Researcher: The target is tubulin-specific chaperone A from Saccharomycetales: MPPSTLEIKVNAIKRLTKERGIYAQEVKDQQAQVQALKDQDADVYEIKKQEEVLEEGQRMIPELEDKIATHRQALKEYLETYSGDEDVTEAKELVA

The starting binder is a nanobody: QVQLQESGGGTVQPGGSLKLSCSAAPEVDLRRFNLGWFRQAPGQEREFVAGISAIGGETYYADSVKGRFTISRDNAMNAVYLQMNSVKAEDTAVYYCAAMTLFKREFTPSEMLYWGQGTQVTVSS

Folding the sequences together gives this model.
């Protein structure tokens, strides 16, 4: 069975939220890695490369948060007119 | 629900060419990921084929496909491709598109966050 519109919206939010959590942890791990390289007096080029990765990852966090907010708002609006027979409990929790 | 979807698989003669494509669900923006192609023949583990980094677009290839396969990405189309040239019988496998966060440095199956469903490539005369 193909997923319903409700399932698609709920799963998109869950997927984005999981991705944000992974990115947040990996930003912390990358910060520690950059610091370890500096403490070891590693090659300046290598440090600069790893700082570039860190900065790009840090920039992506607010972009992910904006996407999550947009998807949550879309789900909230979808629920306002929902008249089907699917269980909406999880969807309502996501937008609470 | 499929986060990544491969297409373009099929049967090809030895020495021939085939192009695989991978597209992502709208919420999965491939710009956030290092992208790879893996393959699995029956009874084998998934093995790395090719990868392309999110930052800088650097490409990486398994020795067995170097010079024959080319990975590319199109951020506007939210897609990644594998151009397979000079194919051999040993290239017969299910090919999977996969994505890992830009922080991951090794293209290994355990590092992948998203996988496609796979597309069959069969090299036969």

Where does it sit?

Modeller: On a helical face of the target. Y23, V27, V53, M60 and L64 offer nonpolar surface, bordered by charged residues such as R15, E19, E26 and K67. Numbering is sequential along each chain, with no antibody scheme. The structures, and the verdicts on whether binding rises, falls or holds, all come from computation rather than measurement. Each mutant is built on the incumbent, the best design so far, and compared with it.

Researcher: Binder T101, in CDR3, rests against the target's Y23 and E26 and hydrogen-bonds to E26. Is T101P affinity-enhancing, affinity-reducing or neutral?

Modeller: Affinity-reducing, by prediction, so the starting design stays. The mutant cannot be placed reliably on the target. Proline has no hydroxyl to offer E26 and restricts the backbone, either of which could matter.

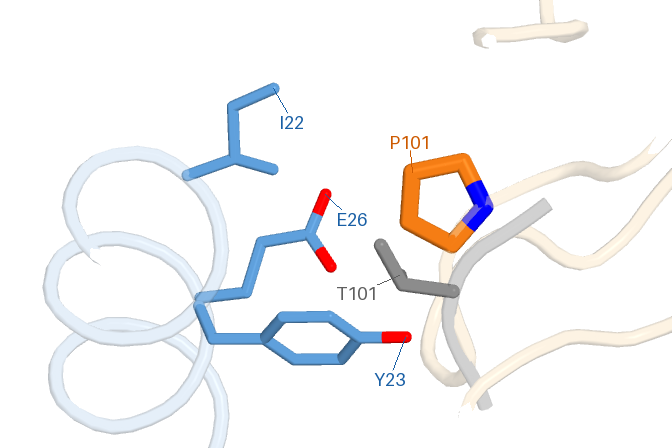
T101P beside target I22, Y23 and E26, with the old side chain gray, the new one orange and target residues blue. In every panel, a dashed line is a polar contact in that particular model; the description keeps to bonds found in a majority of the models.

Researcher: Binder R105, also in CDR3, only grazes target Q50. Is binding impaired by R105Q?

Modeller: No, it is predicted to improve, and this mutant becomes the incumbent. Q105 hydrogen-bonds to Q50. The shorter, neutral amide seems better placed to pair with the target's amide than the long arginine is.

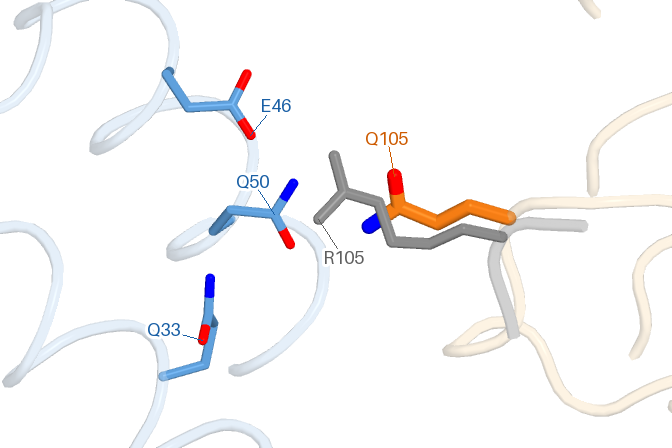
R105Q with target Q33, E46 and Q50.

Researcher: Its CDR3 neighbour K104 forms a salt bridge with target E26. What does K104M do to binding?

Modeller: It weakens predicted binding severely, and the replacement is dropped. No dependable pose emerges. Methionine has much of lysine's length but no charge, which suggests that the pairing with E26 helps anchor the loop.

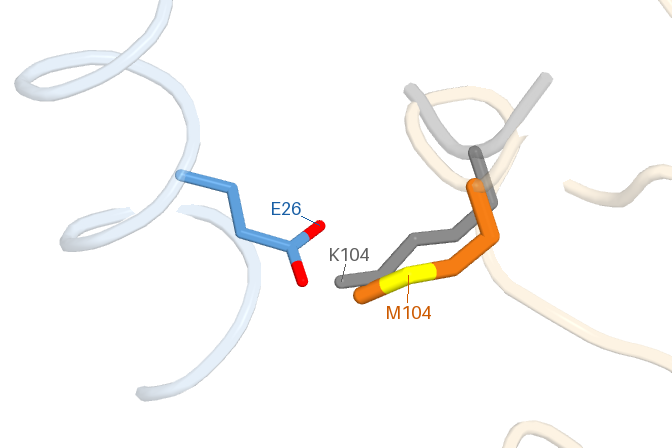
K104M with target E26.

Researcher: In CDR1, binder R32 lies against the target's E19, M60 and L64, with a salt bridge to E19 and a backbone hydrogen bond to Y23. Is R32M likely to make the binder stickier?

Modeller: Yes, it is predicted to be stickier, and it takes over as incumbent. M32 gives up the salt bridge but keeps the backbone bond and nestles against Y23, M60 and L64. Elsewhere, binder D29 gains a salt bridge to target K67, binder L102 a backbone hydrogen bond to target Y23, and binder Y114 packing against target E19, from which binder F33 eases away. A flexible nonpolar side chain probably suits this greasy patch better than a charged one, especially with the target's positive K67 nearby.

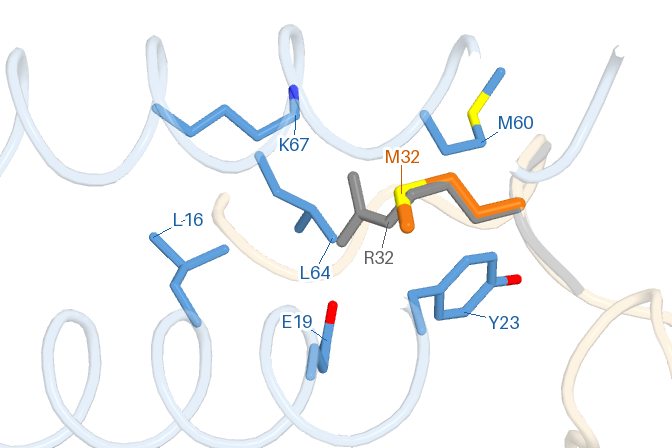
R32M among target L16, E19, Y23, M60, L64 and K67.

Researcher: Back to binder T101, with its hold on target Y23 and E26. Would T101L leave binding unaffected?

Modeller: No, predicted binding drops sharply, so threonine stays. The mutant finds no convincing position on the target. Leucine has none of proline's backbone restriction, so the missing hydroxyl is the simpler shared explanation.

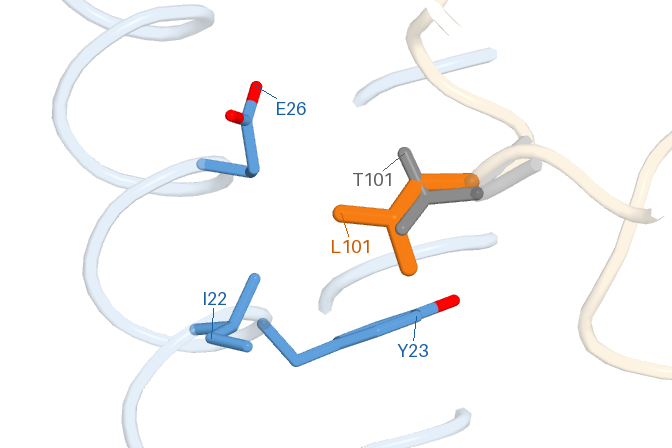
T101L with target I22, Y23 and E26.

Researcher: Binder D29, in CDR1, now pairs with target K67 but also lies near the like-charged target E63. Does the D29R mutant bind more tightly or more loosely than the incumbent?

Modeller: More loosely in the prediction, and it is set aside. The binder adopts a different pose, with R29 against the target's own D29 and hydrogen-bonded to target Q33. In the old pose, arginine would face the positive K67, which may explain the move.

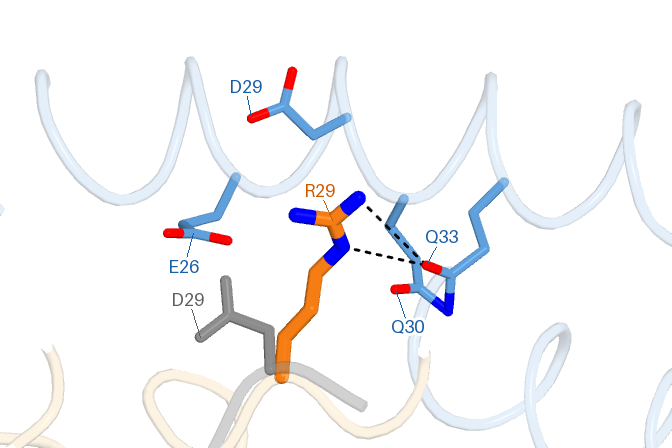
D29R with target E26, D29, Q30 and Q33, the old binder laid onto the new pose.

Researcher: How would you categorise D29S, which replaces that same partner of target K67?

Modeller: Affinity-neutral, as computed, so the incumbent keeps aspartate. S29 hydrogen-bonds to K67, while target Y23 loses its packing with binder M32 and its backbone bond with binder L102. Trading the salt bridge for a hydrogen bond may be offset by removing the repulsion from target E63. A negative charge appears optional here.

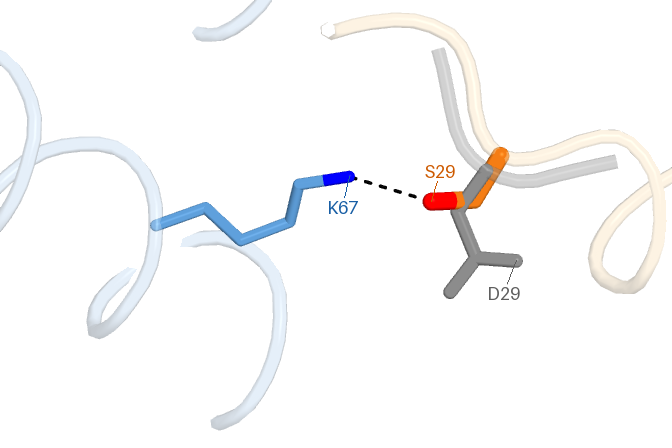
D29S with target K67.

Researcher: Binder F33, in CDR1, now just brushes target E19. Is binding impaired by F33L?

Modeller: Yes, the prediction has it impaired, and phenylalanine remains. L33 makes only glancing contact with target E19 and Y23. Binder Q1 gains contact with target I8, but the binder's L102, L113 and Y114 lose, respectively, the backbone bond to target Y23, packing on I22 and packing on E19. The ring may support neighbouring binder residues despite touching so little of the target itself.

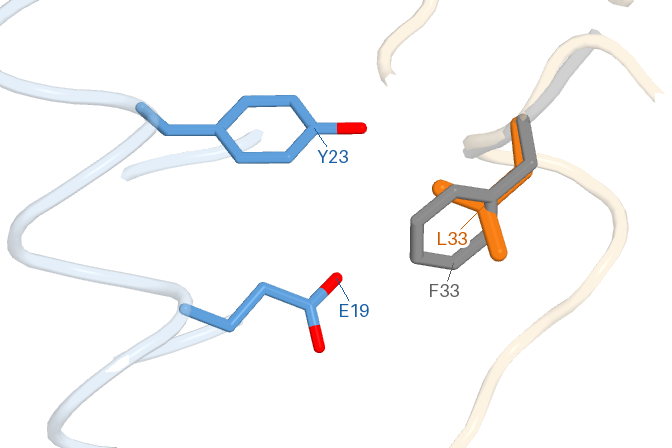
F33L with target E19 and Y23.

Researcher: In CDR2, binder I55 leans on target V53 and E56. What does I55V do to binding?

Modeller: It strengthens modelled binding, giving a new incumbent. V55 keeps those contacts and adds target E52, while binder L102 settles against target G57. Valine is still branched and nonpolar but one carbon smaller, which may let the surfaces fit more closely.

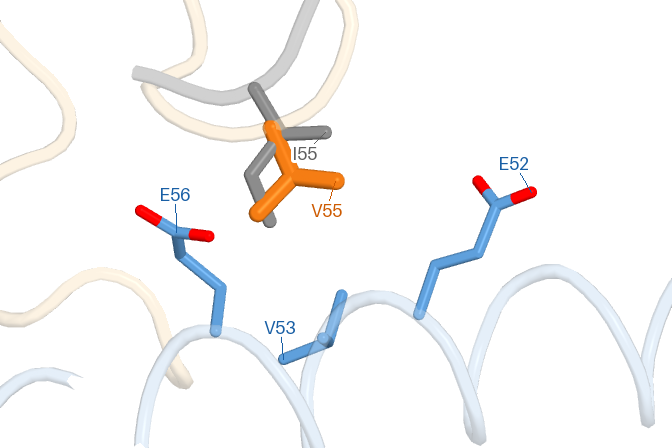
I55V with target E52, V53 and E56.

Researcher: Binder F103, in CDR3, fits among the target's Y23, E26, V27, Q30, V53 and G57. Is F103A likely to be stickier?

Modeller: No, it is expected to be far less sticky, and is discarded. A103 still touches E26, V27 and Q30 but no longer reaches Y23, V53 or G57, and binder L102 loses its backbone bond to Y23. New packing of binder F33 on target E19 and binder K104 on target E26 does not compensate. The ring apparently fills a space between helices that a methyl group cannot span.

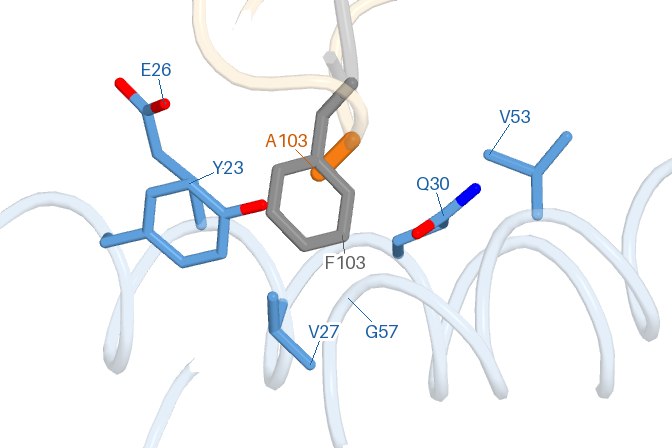
F103A among target Y23, E26, V27, Q30, V53 and G57.

Researcher: Binder M100, in CDR3, has no lasting contact with the target. Would M100V leave binding unaffected?

Modeller: Yes, predicted binding is essentially unaffected, and methionine is kept. V100 makes no lasting contact either, so the target presumably has little to distinguish them by.

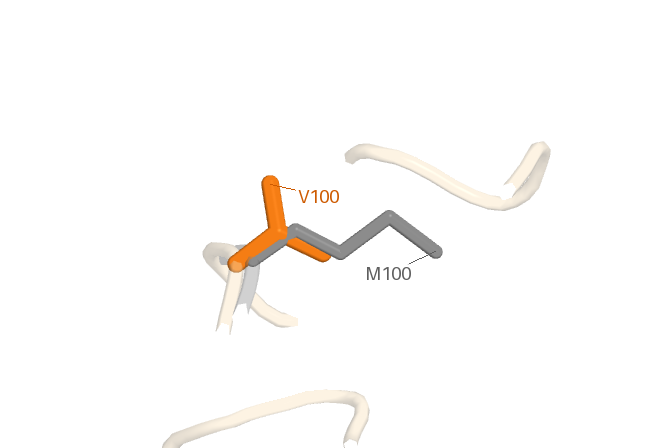
M100V, with no target residue close enough to draw.

Researcher: T101A shortens the binder threonine that touches target Y23 and bonds to E26. Tighter or looser than the incumbent?

Modeller: Much looser, as modelled, so it is not kept. A101 touches Y23 but loses E26. Binder L102 shifts from target E56 toward V53 and M60, binder M32 loses its packing on target Y23, and binder Q1 its packing on target N11. Since a small residue also suffers, crowding alone is unlikely to explain this position's sensitivity.

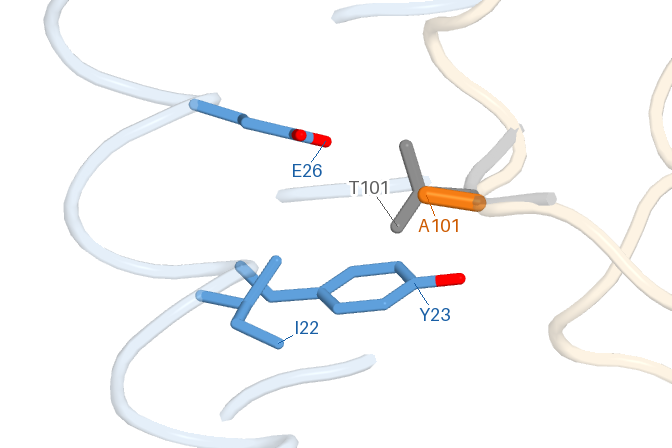
T101A with target I22, Y23 and E26.

Researcher: And how would you categorise T101Y, which puts a phenol ring in place of that threonine beside target Y23 and E26?

Modeller: Strongly affinity-reducing in the prediction, so T101 stays. Y101 lies against target I22 and Y23, with no bond to E26. Binder R31 gains contact with target M60, but binder D29 loses its salt bridge to target K67, and binder L102 loses both its backbone bond to target Y23 and its contact with E56. Tyrosine's hydroxyl probably sits too far out. None of these substitutes offers threonine's hydroxyl close to the backbone.

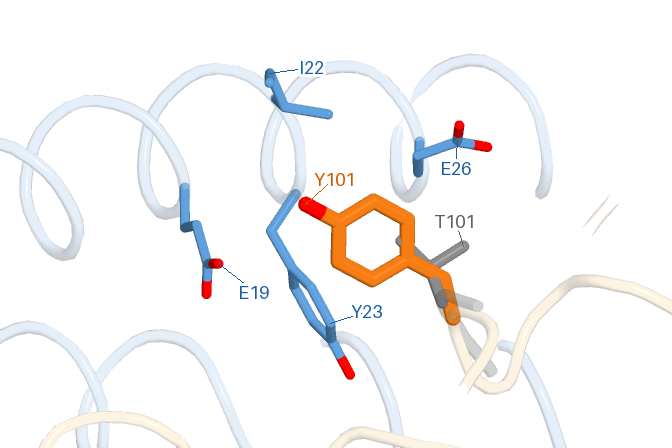
T101Y with target E19, I22, Y23 and E26.

Researcher: Binder E106, in CDR3, makes no consistent contact with the target. Is binding impaired by E106R?

Modeller: No, it is predicted to be preserved, and the incumbent stands. R106 also stays clear of the target, which is probably why even a charge reversal is tolerated.

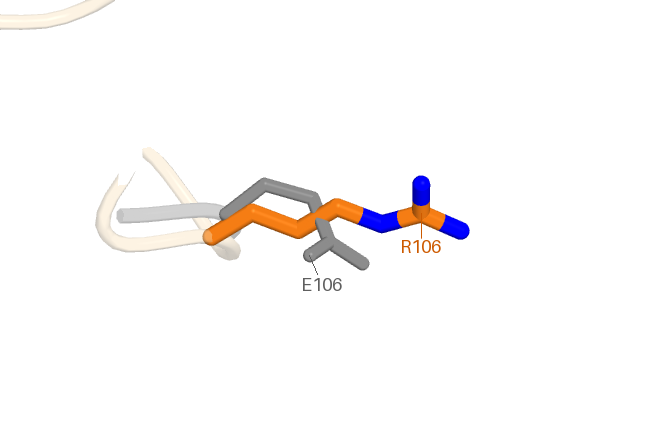
E106R, with no target residue near enough to show.

Researcher: Binder E111, further along CDR3, has no stable target partner. What does E111D do?

Modeller: Nothing notable; computed binding holds steady, and glutamate remains. D111 keeps the charge on a shorter side chain and likewise finds no partner.

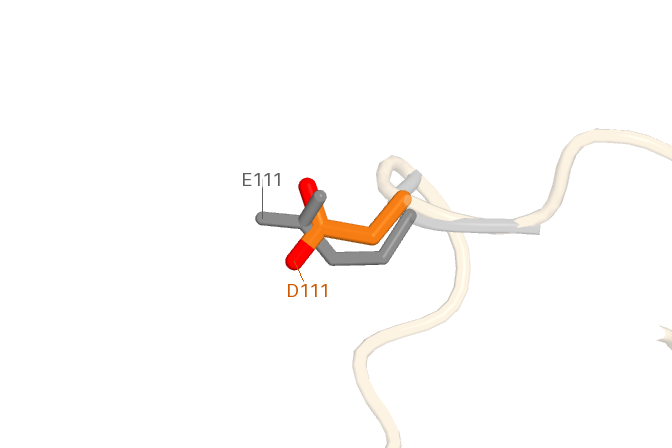
E111D, with no target residue within drawing range.

Researcher: Binder E58, in CDR2, skims target K49. Is E58D likely to be stickier?

Modeller: No, predicted binding is about the same, so E58 stays. D58 does form a salt bridge with K49. A pair at the edge of an interface may gain little, because water already satisfies both charges well.

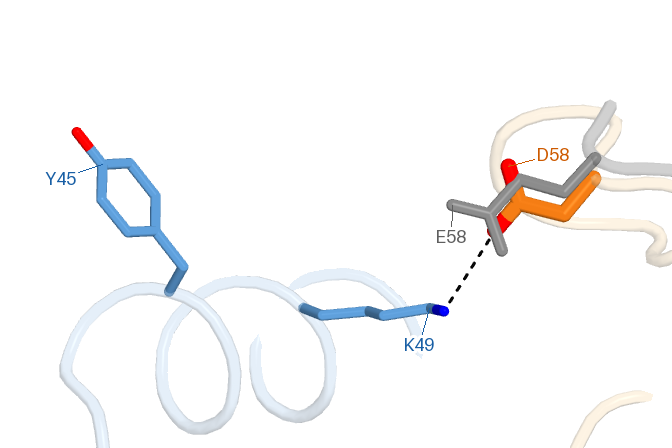
E58D with target Y45 and K49.

Researcher: Would E58S, removing that binder charge near target K49, leave binding unaffected?

Modeller: Yes, essentially unaffected by prediction, and it is not adopted. S58 has no steady contact with the target. Neither making a salt bridge nor removing the charge matters much, so this position seems to contribute little.

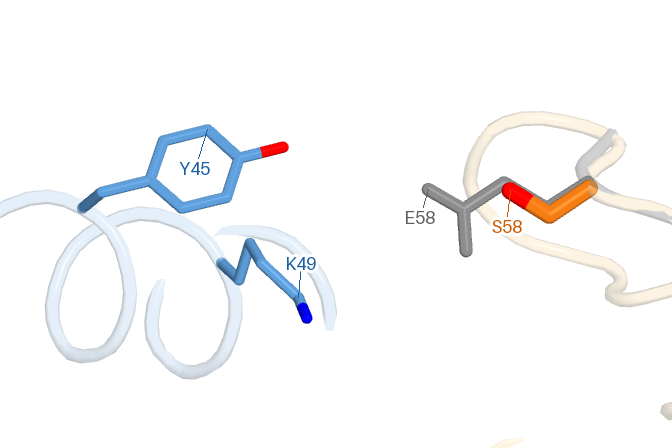
E58S with target Y45 and K49.

Researcher: Which design is best overall?

Modeller: The one carrying R32M, I55V and R105Q. It has a confidently modelled interface and is predicted to bind far better than the starting nanobody. Its sequence is: QVQLQESGGGTVQPGGSLKLSCSAAPEVDLRMFNLGWFRQAPGQEREFVAGISAVGGETYYADSVKGRFTISRDNAMNAVYLQMNSVKAEDTAVYYCAAMTLFKQEFTPSEMLYWGQGTQVTVSS

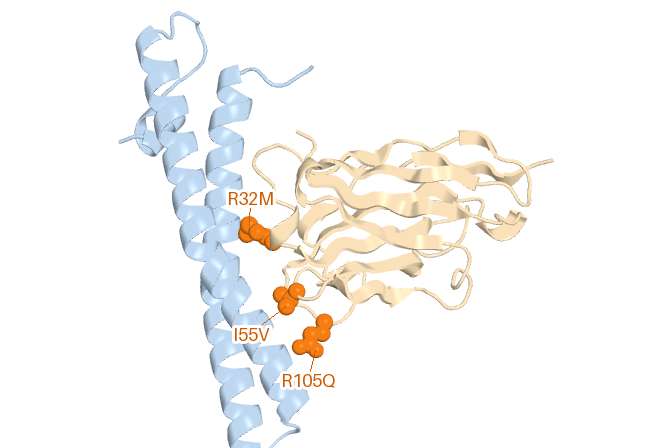
The final complex, with the target pale blue, the binder pale orange and the side chains that differ from the start as orange spheres.

Researcher: What does this target want from a binder?

Modeller: The predictions favor a CDR3 built around the target's Y23 and E26. On the binder, that means threonine at 101 to hydrogen-bond to E26, a large aromatic ring at 103 to reach Y23, V53 and G57, and a positive charge at 104 to pair with E26. Around this core they favor nonpolar methionine at 32 against target M60 and L64, compact valine at 55 against target V53, glutamine at 105 for target Q50, and phenylalanine at 33, probably as support.

The modelled interface also uses binder L102 against target Y23, and the pairings of binder E27, R31 and Y114 with target R15, E63 and E19 respectively, though no replacement tests them. Binder position 29 accepts aspartate or serine facing target K67, and positions 58, 100, 106 and 111 tolerate the replacements tried.

The predictions argue against giving up either polar link to target E26, shrinking the binder's rings at 33 or 103, or placing arginine at binder position 29 or 32.